Client: The target is glutaredoxin: MSNLSSHVTVYSSNGCGYCAMAKKLLAGKGVTPTEINIDSDRGKMAEMMARSGRRTVPQIFIGEYHVGGFDDLLALDRQGRLEPML

The starting minibinder is: PSKEEARKAVEEWGEKNIGELSDRDMGYILNAIMYLIEPEDITKKNYKRGMKIIEKYPILLALLSTDDDDILFEVALILTLVNIKLREAQQ

Co-folded model of the target and the binder:
Amino acid sequence: MSNLSSHVTVYSSNGCGYCAMAKKLLAGKGVTPTEINIDSDRGKMAEMMARSGRRTVPQIFIGEYHVGGFDDLLALDRQGRLEPML
Amino acid sequence: PSKEEARKAVEEWGEKNIGELSDRDMGYILNAIMYLIEPEDITKKNYKRGMKIIEKYPILLALLSTDDDDILFEVALILTLVNIKLREAQQ
């Protein structure tokens, strides 16, 4: 069973290339994140902004830890730090 | 081409050309690549917008003329890395 802190959430929107890349990177690590689409629900955009301090997608969380956007996720992966957090 | 050959080609192309592209254009290019890999995540409209940009650049078009999803994703990753590097240099 994965650690509760390893639950991964991706806030996304329709047609978002970086969002698709984030999901594919995580899938390559064996992780299917919970995807929260902000286009279909204005409350989800507000939730993302409150949790992340950001207005853009994707926003990625591992448990309560705010990773950031795709560039932040990729940086963690290239540093070898992503897989231990999953 | 190999992943290494693709990486080199994208890096050389990107250092010369990405500075001419807006963030929106980069987003459309990435949308087109991801459509080739996982079409369910990307709208056909966004795919077509990205392909119109890609067609202007024979090197990109050639790199994306493959069935190998690993090569396609590698191209997308390297484009992202070069774009980040250029944005950091502009700060």

Consultant: All structures and binding changes here are computed predictions, unconfirmed by measurement.

Client: The first step is I84R, where the binder's I84 rests against target D71. Does it reduce binding?

Consultant: No, predicted binding holds. R84 forms salt bridges with target D71 and D72 and a hydrogen bond to the D71 backbone. Exposed charge pairs may gain little over contact with water. The starting design remains the baseline.

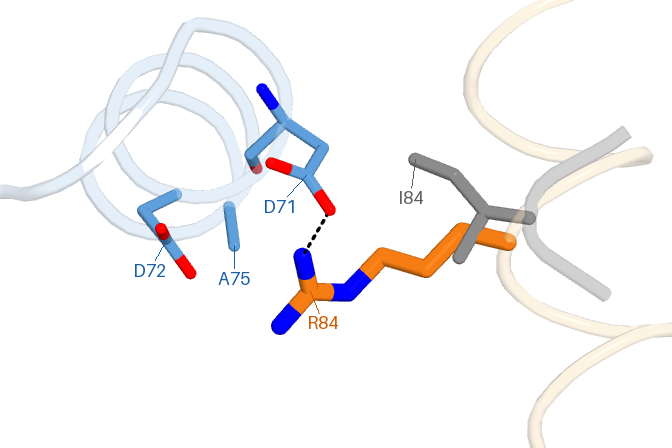
I84R beside target D71, D72 and A75, with the old side chain gray, the new one orange and target residues blue. Throughout, dashed lines are the polar contacts of just the one model drawn; some don't hold up in repeat predictions, and the text doesn't count them.

Client: In binder helix 2, L30 touches target Y18 and M21, and I37 touches target K24. L30Y with I37W: keep or toss?

Consultant: Toss; predicted binding worsens sharply, and no reliable pose emerges. The larger rings may crowd the interface, but either mutation could be responsible.

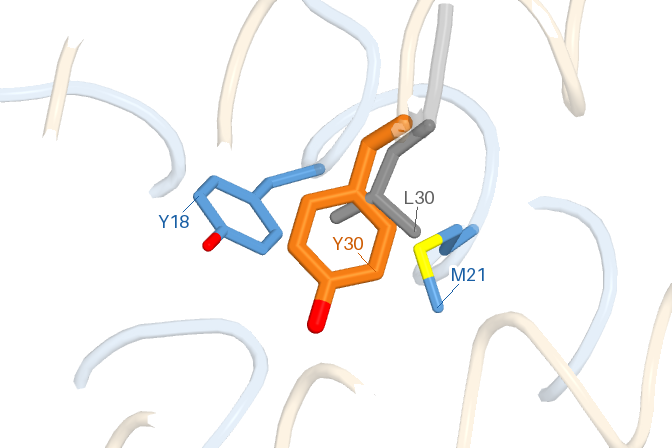
L30Y with target Y18 and M21.

Client: Binder I37 meets target K24, while F73 in helix 5 lies against target M21, K24 and L25. I'm curious whether I37D with F73N holds the target more firmly.

Consultant: No, far less firmly in the prediction. The binder sits differently, with D37 pairing with target R55 and N73 hydrogen bonding to target G53 and R55. Losing hydrophobic contact probably undermines the original arrangement.

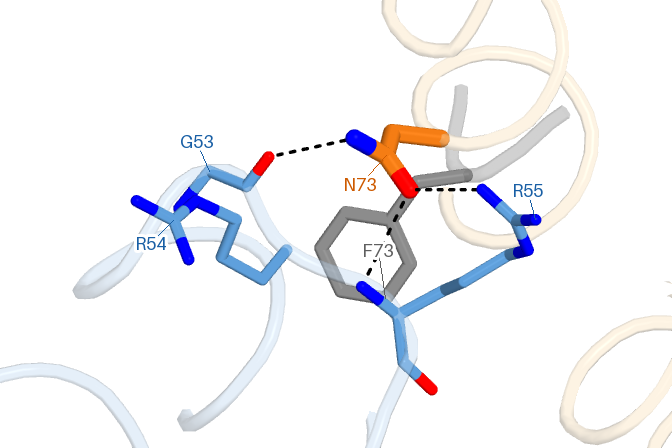
F73N near target G53, R54 and R55, with the old binder laid onto the new pose.

Client: Consider F73V alone, replacing that ring beside target M21, K24 and L25. Does it raise, lower or preserve binding?

Consultant: It lowers predicted binding greatly, leaving no dependable pose. Valine is hydrophobic too, but probably too short to cover this patch.

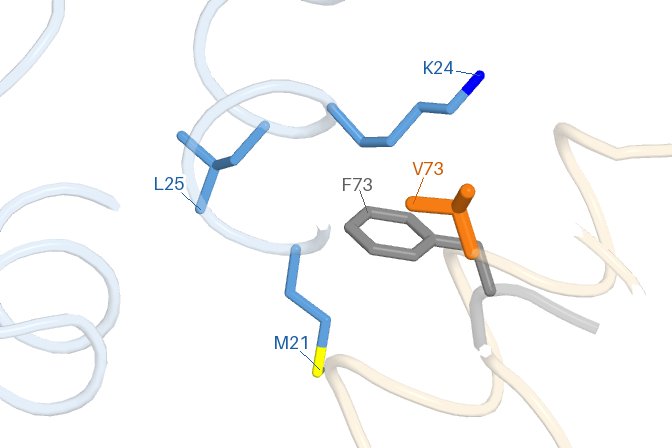
F73V with target M21, K24 and L25.

Client: In binder helix 5, T80 touches target F70 and L74, and I84 touches target D71. Does T80V with I84R reduce binding?

Consultant: No, it increases predicted binding, and the pair enters the baseline. V80 keeps threonine's contacts and adds target Y18 and M21, while R84 hydrogen bonds to the backbone of target D71. Trading a hydroxyl for a methyl plausibly suits this nonpolar patch. Since I84R alone is neutral, T80V appears to make the difference, at least alongside R84.

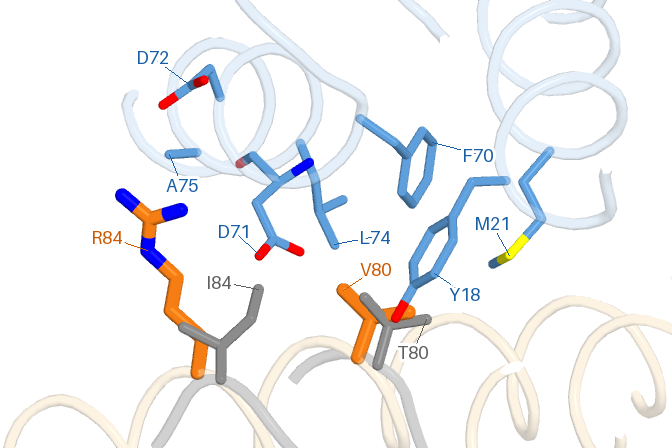
T80V and I84R among target Y18, M21, F70, D71, D72 and L74.

Client: Binder N31, in helix 2, hydrogen bonds to the backbone of target G15 and G17. N31F: keep or toss?

Consultant: Toss; computed binding is much worse. F31 leans on target C16 and G17, but its ring cannot make those hydrogen bonds, and binder D41 loses its salt bridge to target K23. This stretch of backbone seems to need a polar partner.

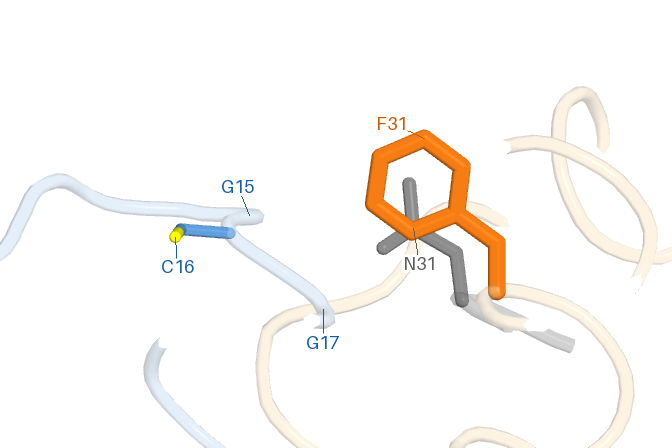
N31F beside target G15, C16 and G17.

Client: Binder L77, in helix 5, sits against target F70 and L74. Would L77D leave the target bound more firmly than the baseline does?

Consultant: No, much less firmly, as modelled. D77 bridges to target R78, and other salt bridges appear, but it loses target F70, and contacts with target K24 and L25 thin out. The new charge pairs apparently cannot repay putting a carboxylate against a hydrophobic surface.

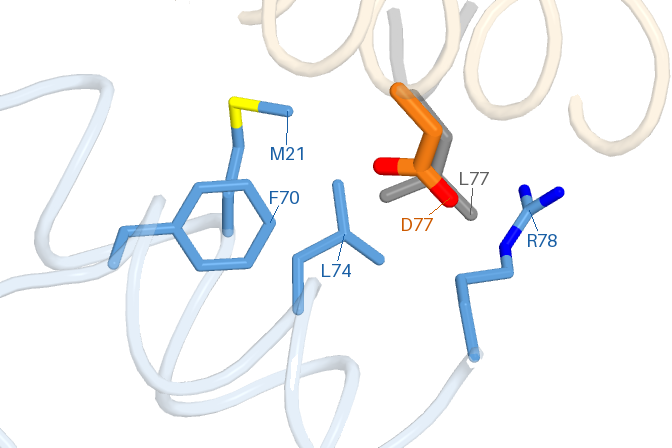
L77D with target M21, F70, L74 and R78.

Client: Consider M34Y with I42R. In the starting binder, M34 in helix 2 touches target A20, M21 and K24, and loop residue I42 touches target G15. Does binding rise, fall or hold?

Consultant: It is predicted to fall steeply, with no trustworthy pose. Either bulkier side chain might fit poorly, and this step cannot separate them.

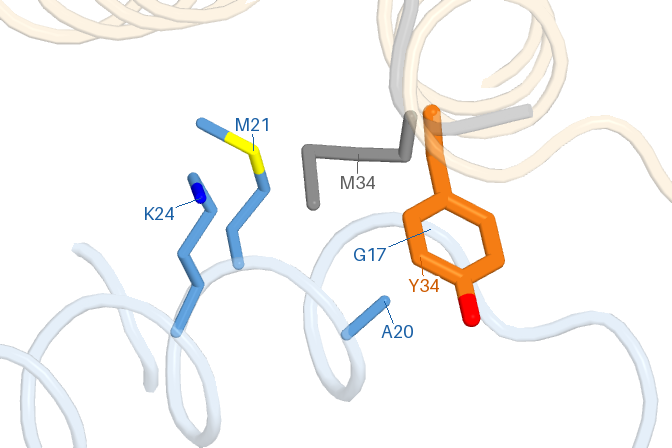
M34Y with target G17, A20, M21 and K24.

Client: F73Y adds a hydroxyl to the binder ring that contacts target M21, K24 and L25. Does it reduce binding?

Consultant: Yes, it reduces predicted binding. Y73 hydrogen bonds to the backbone of target M21 and L25 but no longer nestles against L25. Burying the hydroxyl may cost more than those bonds return.

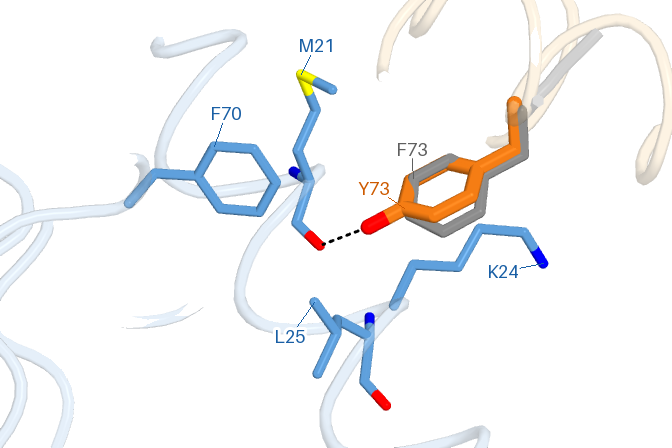
F73Y with target M21, K24, L25 and F70.

Client: Now F73Y, at that same patch, comes with R84H, where binder R84 touches target D71 and bonds to its backbone. Keep or toss?

Consultant: Toss; modelled binding is worse than the baseline's. Y73 behaves as before, and H84 only grazes target D71. Since F73Y alone already hurts, the histidine's share is unclear.

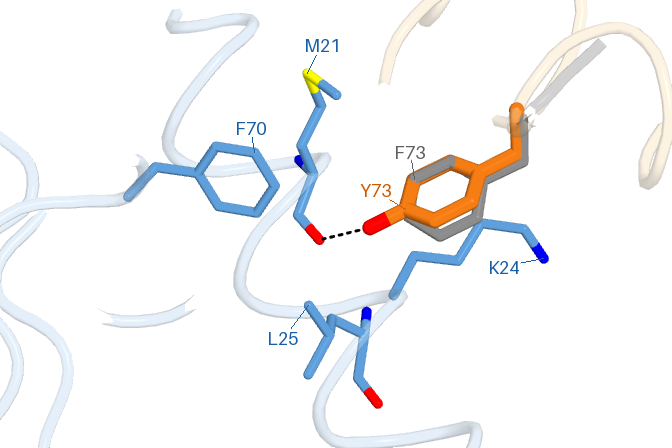
F73Y in the double mutant, with target M21, K24, L25 and F70.

Client: Binder G27, in helix 2, has no steady target contact. Its loop residue D41 bonds backbone to backbone with target G15 and pairs with target K23. I'm curious whether G27A with D41E binds more firmly.

Consultant: Yes, more firmly by prediction, so both join the baseline. A27 brushes target Y18, while E41 keeps both interactions and adds contact with target A20. Alanine may steady the helix and glutamate offers more reach, but neither can take the credit alone.

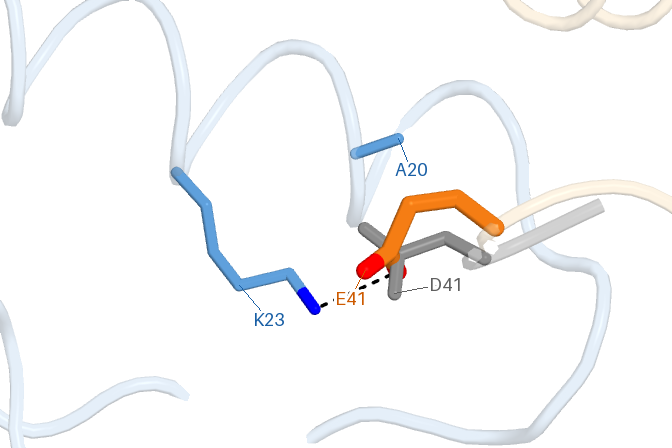
D41E with target A20 and K23.

Client: Consider E41M with F73E. Binder E41 engages target G15, A20 and K23, and F73 covers target M21, K24 and L25. Is binding raised, lowered or preserved?

Consultant: Lowered greatly, in the prediction. M41 retains only target A20, and E73 only target K24. Removing a salt bridge and putting charge on a nonpolar patch could both contribute.

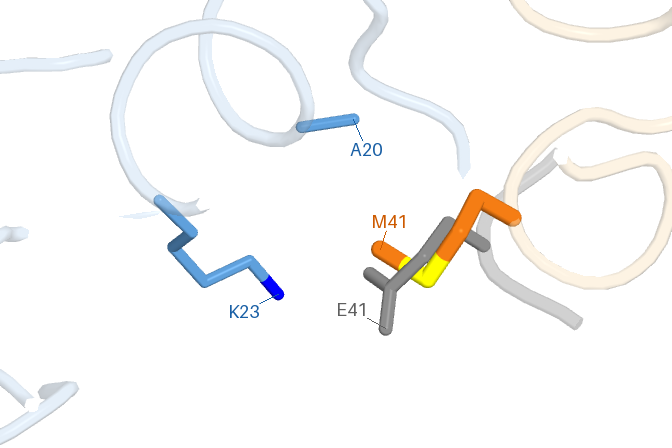
E41M with target A20 and K23.

Client: Binder L30 lies against target Y18 and M21. Does L30A reduce binding?

Consultant: No, it increases predicted binding and is carried into the baseline. A30 keeps only target Y18, which now also takes a hydrogen bond from the backbone of binder M26. Binder V80 favors target Y18 and leaves M21. The smaller side chain may let that tyrosine settle closer.

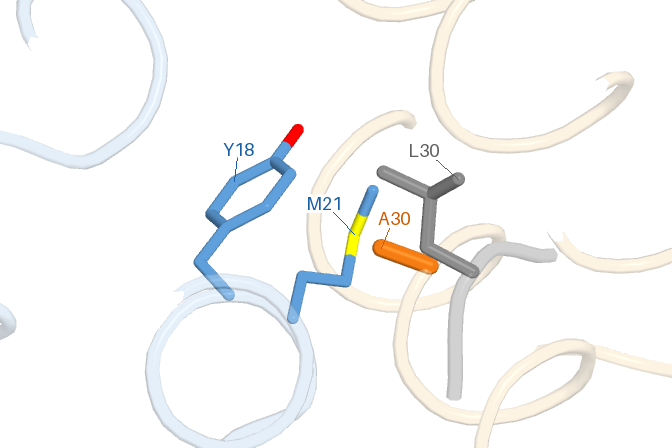
L30A with target Y18 and M21.

Client: Binder E41 still engages target G15, A20 and K23, while R84 now touches target A75 and bridges to D71 and D72. E41D with R84I: keep or toss?

Consultant: Toss; predicted binding worsens. D41 loses target A20, I84 retains only contact with target D71, and the bridge from binder E74 to target R78 goes too. Shorter reach or lost charge pairing could each explain it.

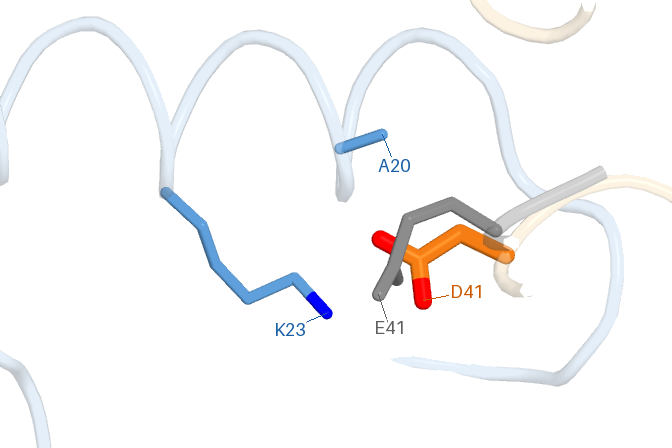
E41D with target A20 and K23.

Client: Binder I42 now just skims target G15, C16, G17 and A20, and A76 in helix 5 meets target M21. Does I42V with A76Y give a firmer hold than the baseline?

Consultant: No, a far weaker one is predicted, without a convincing pose. Tyrosine probably lacks room where alanine sits, though I42V cannot be ruled out.

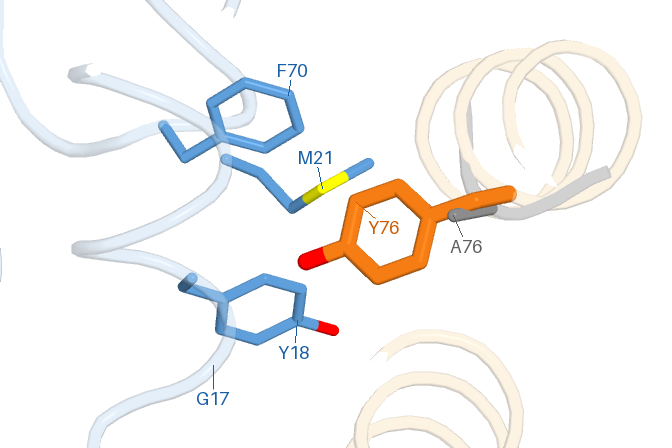
A76Y with target G17, Y18, M21 and F70.

Client: Consider I42M, at that lightly engaged loop position, with L77F, whose leucine touches target F70 and L74. Does the pair raise, lower or preserve binding?

Consultant: It lowers computed binding. M42 settles on target G15 and G17, and F77 adds target M21, but binder E41 loses target A20 and K23, and I37 loses target K24. The new side chains may gain contact by displacing their neighbors.

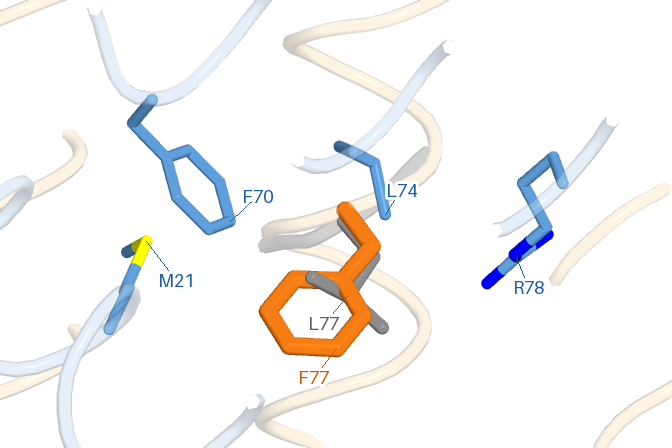
L77F with target M21, F70, L74 and R78.

Client: Binder M34 now touches target G17, A20 and M21, and E74 in helix 5 pairs with target R78. Does M34L with E74G reduce binding?

Consultant: Yes, it reduces predicted binding severely, and the pose is too uncertain for contacts to explain why. Branched leucine may fit worse than flexible methionine, while glycine removes a charge and may loosen the helix.

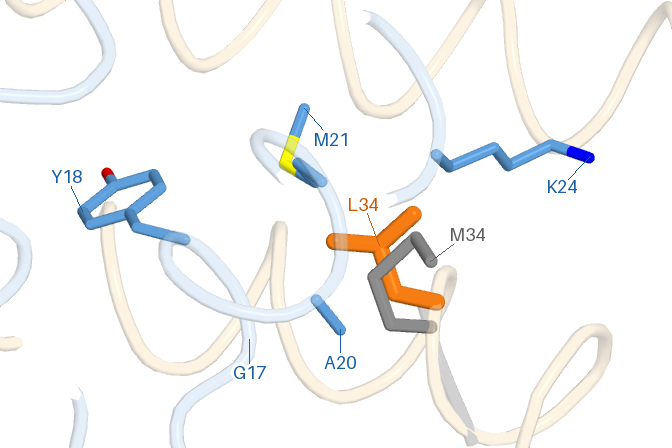
M34L laid onto the earlier design's pose, with target G17, Y18, A20, M21 and K24.

Client: Which design ranks best overall?

Consultant: The one carrying G27A, L30A, D41E, T80V and I84R. It is predicted to bind far better than the start, with a confidently modelled interface: PSKEEARKAVEEWGEKNIGELSDRDMAYIANAIMYLIEPEEITKKNYKRGMKIIEKYPILLALLSTDDDDILFEVALILVLVNRKLREAQQ

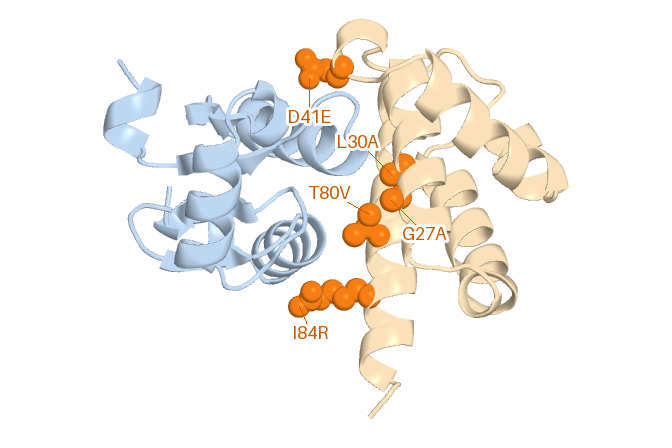
The whole final complex, with the target pale blue, the binder pale orange and side chains that differ from the start as orange spheres.

Client: What does this target want from a binder?

Consultant: The predictions favor a closely fitted hydrophobic face. On binder helix 5, that means phenylalanine at 73 against target M21 and K24, with L77, V80 and L81 around target F70 and L74. On helix 2, they favor a small residue at 30 beside target Y18 and asparagine at 31 for the backbone of target G17. Binder A27, M34, I37 and A76 complete the face, though the evidence for them comes only from paired mutations.

Around that face, the best design matches charges: binder E41 with target K23, E74 with target R78, and R84 with target D71 and D72. Extra salt bridges alone do not ensure a predicted gain.

The predictions argue against shortening binder F73 or making it polar, putting an acid at 77, or giving up the hydrogen bonding at 31. More tentatively, they also disfavor large rings at binder positions 30, 34, 37, 76 and 77.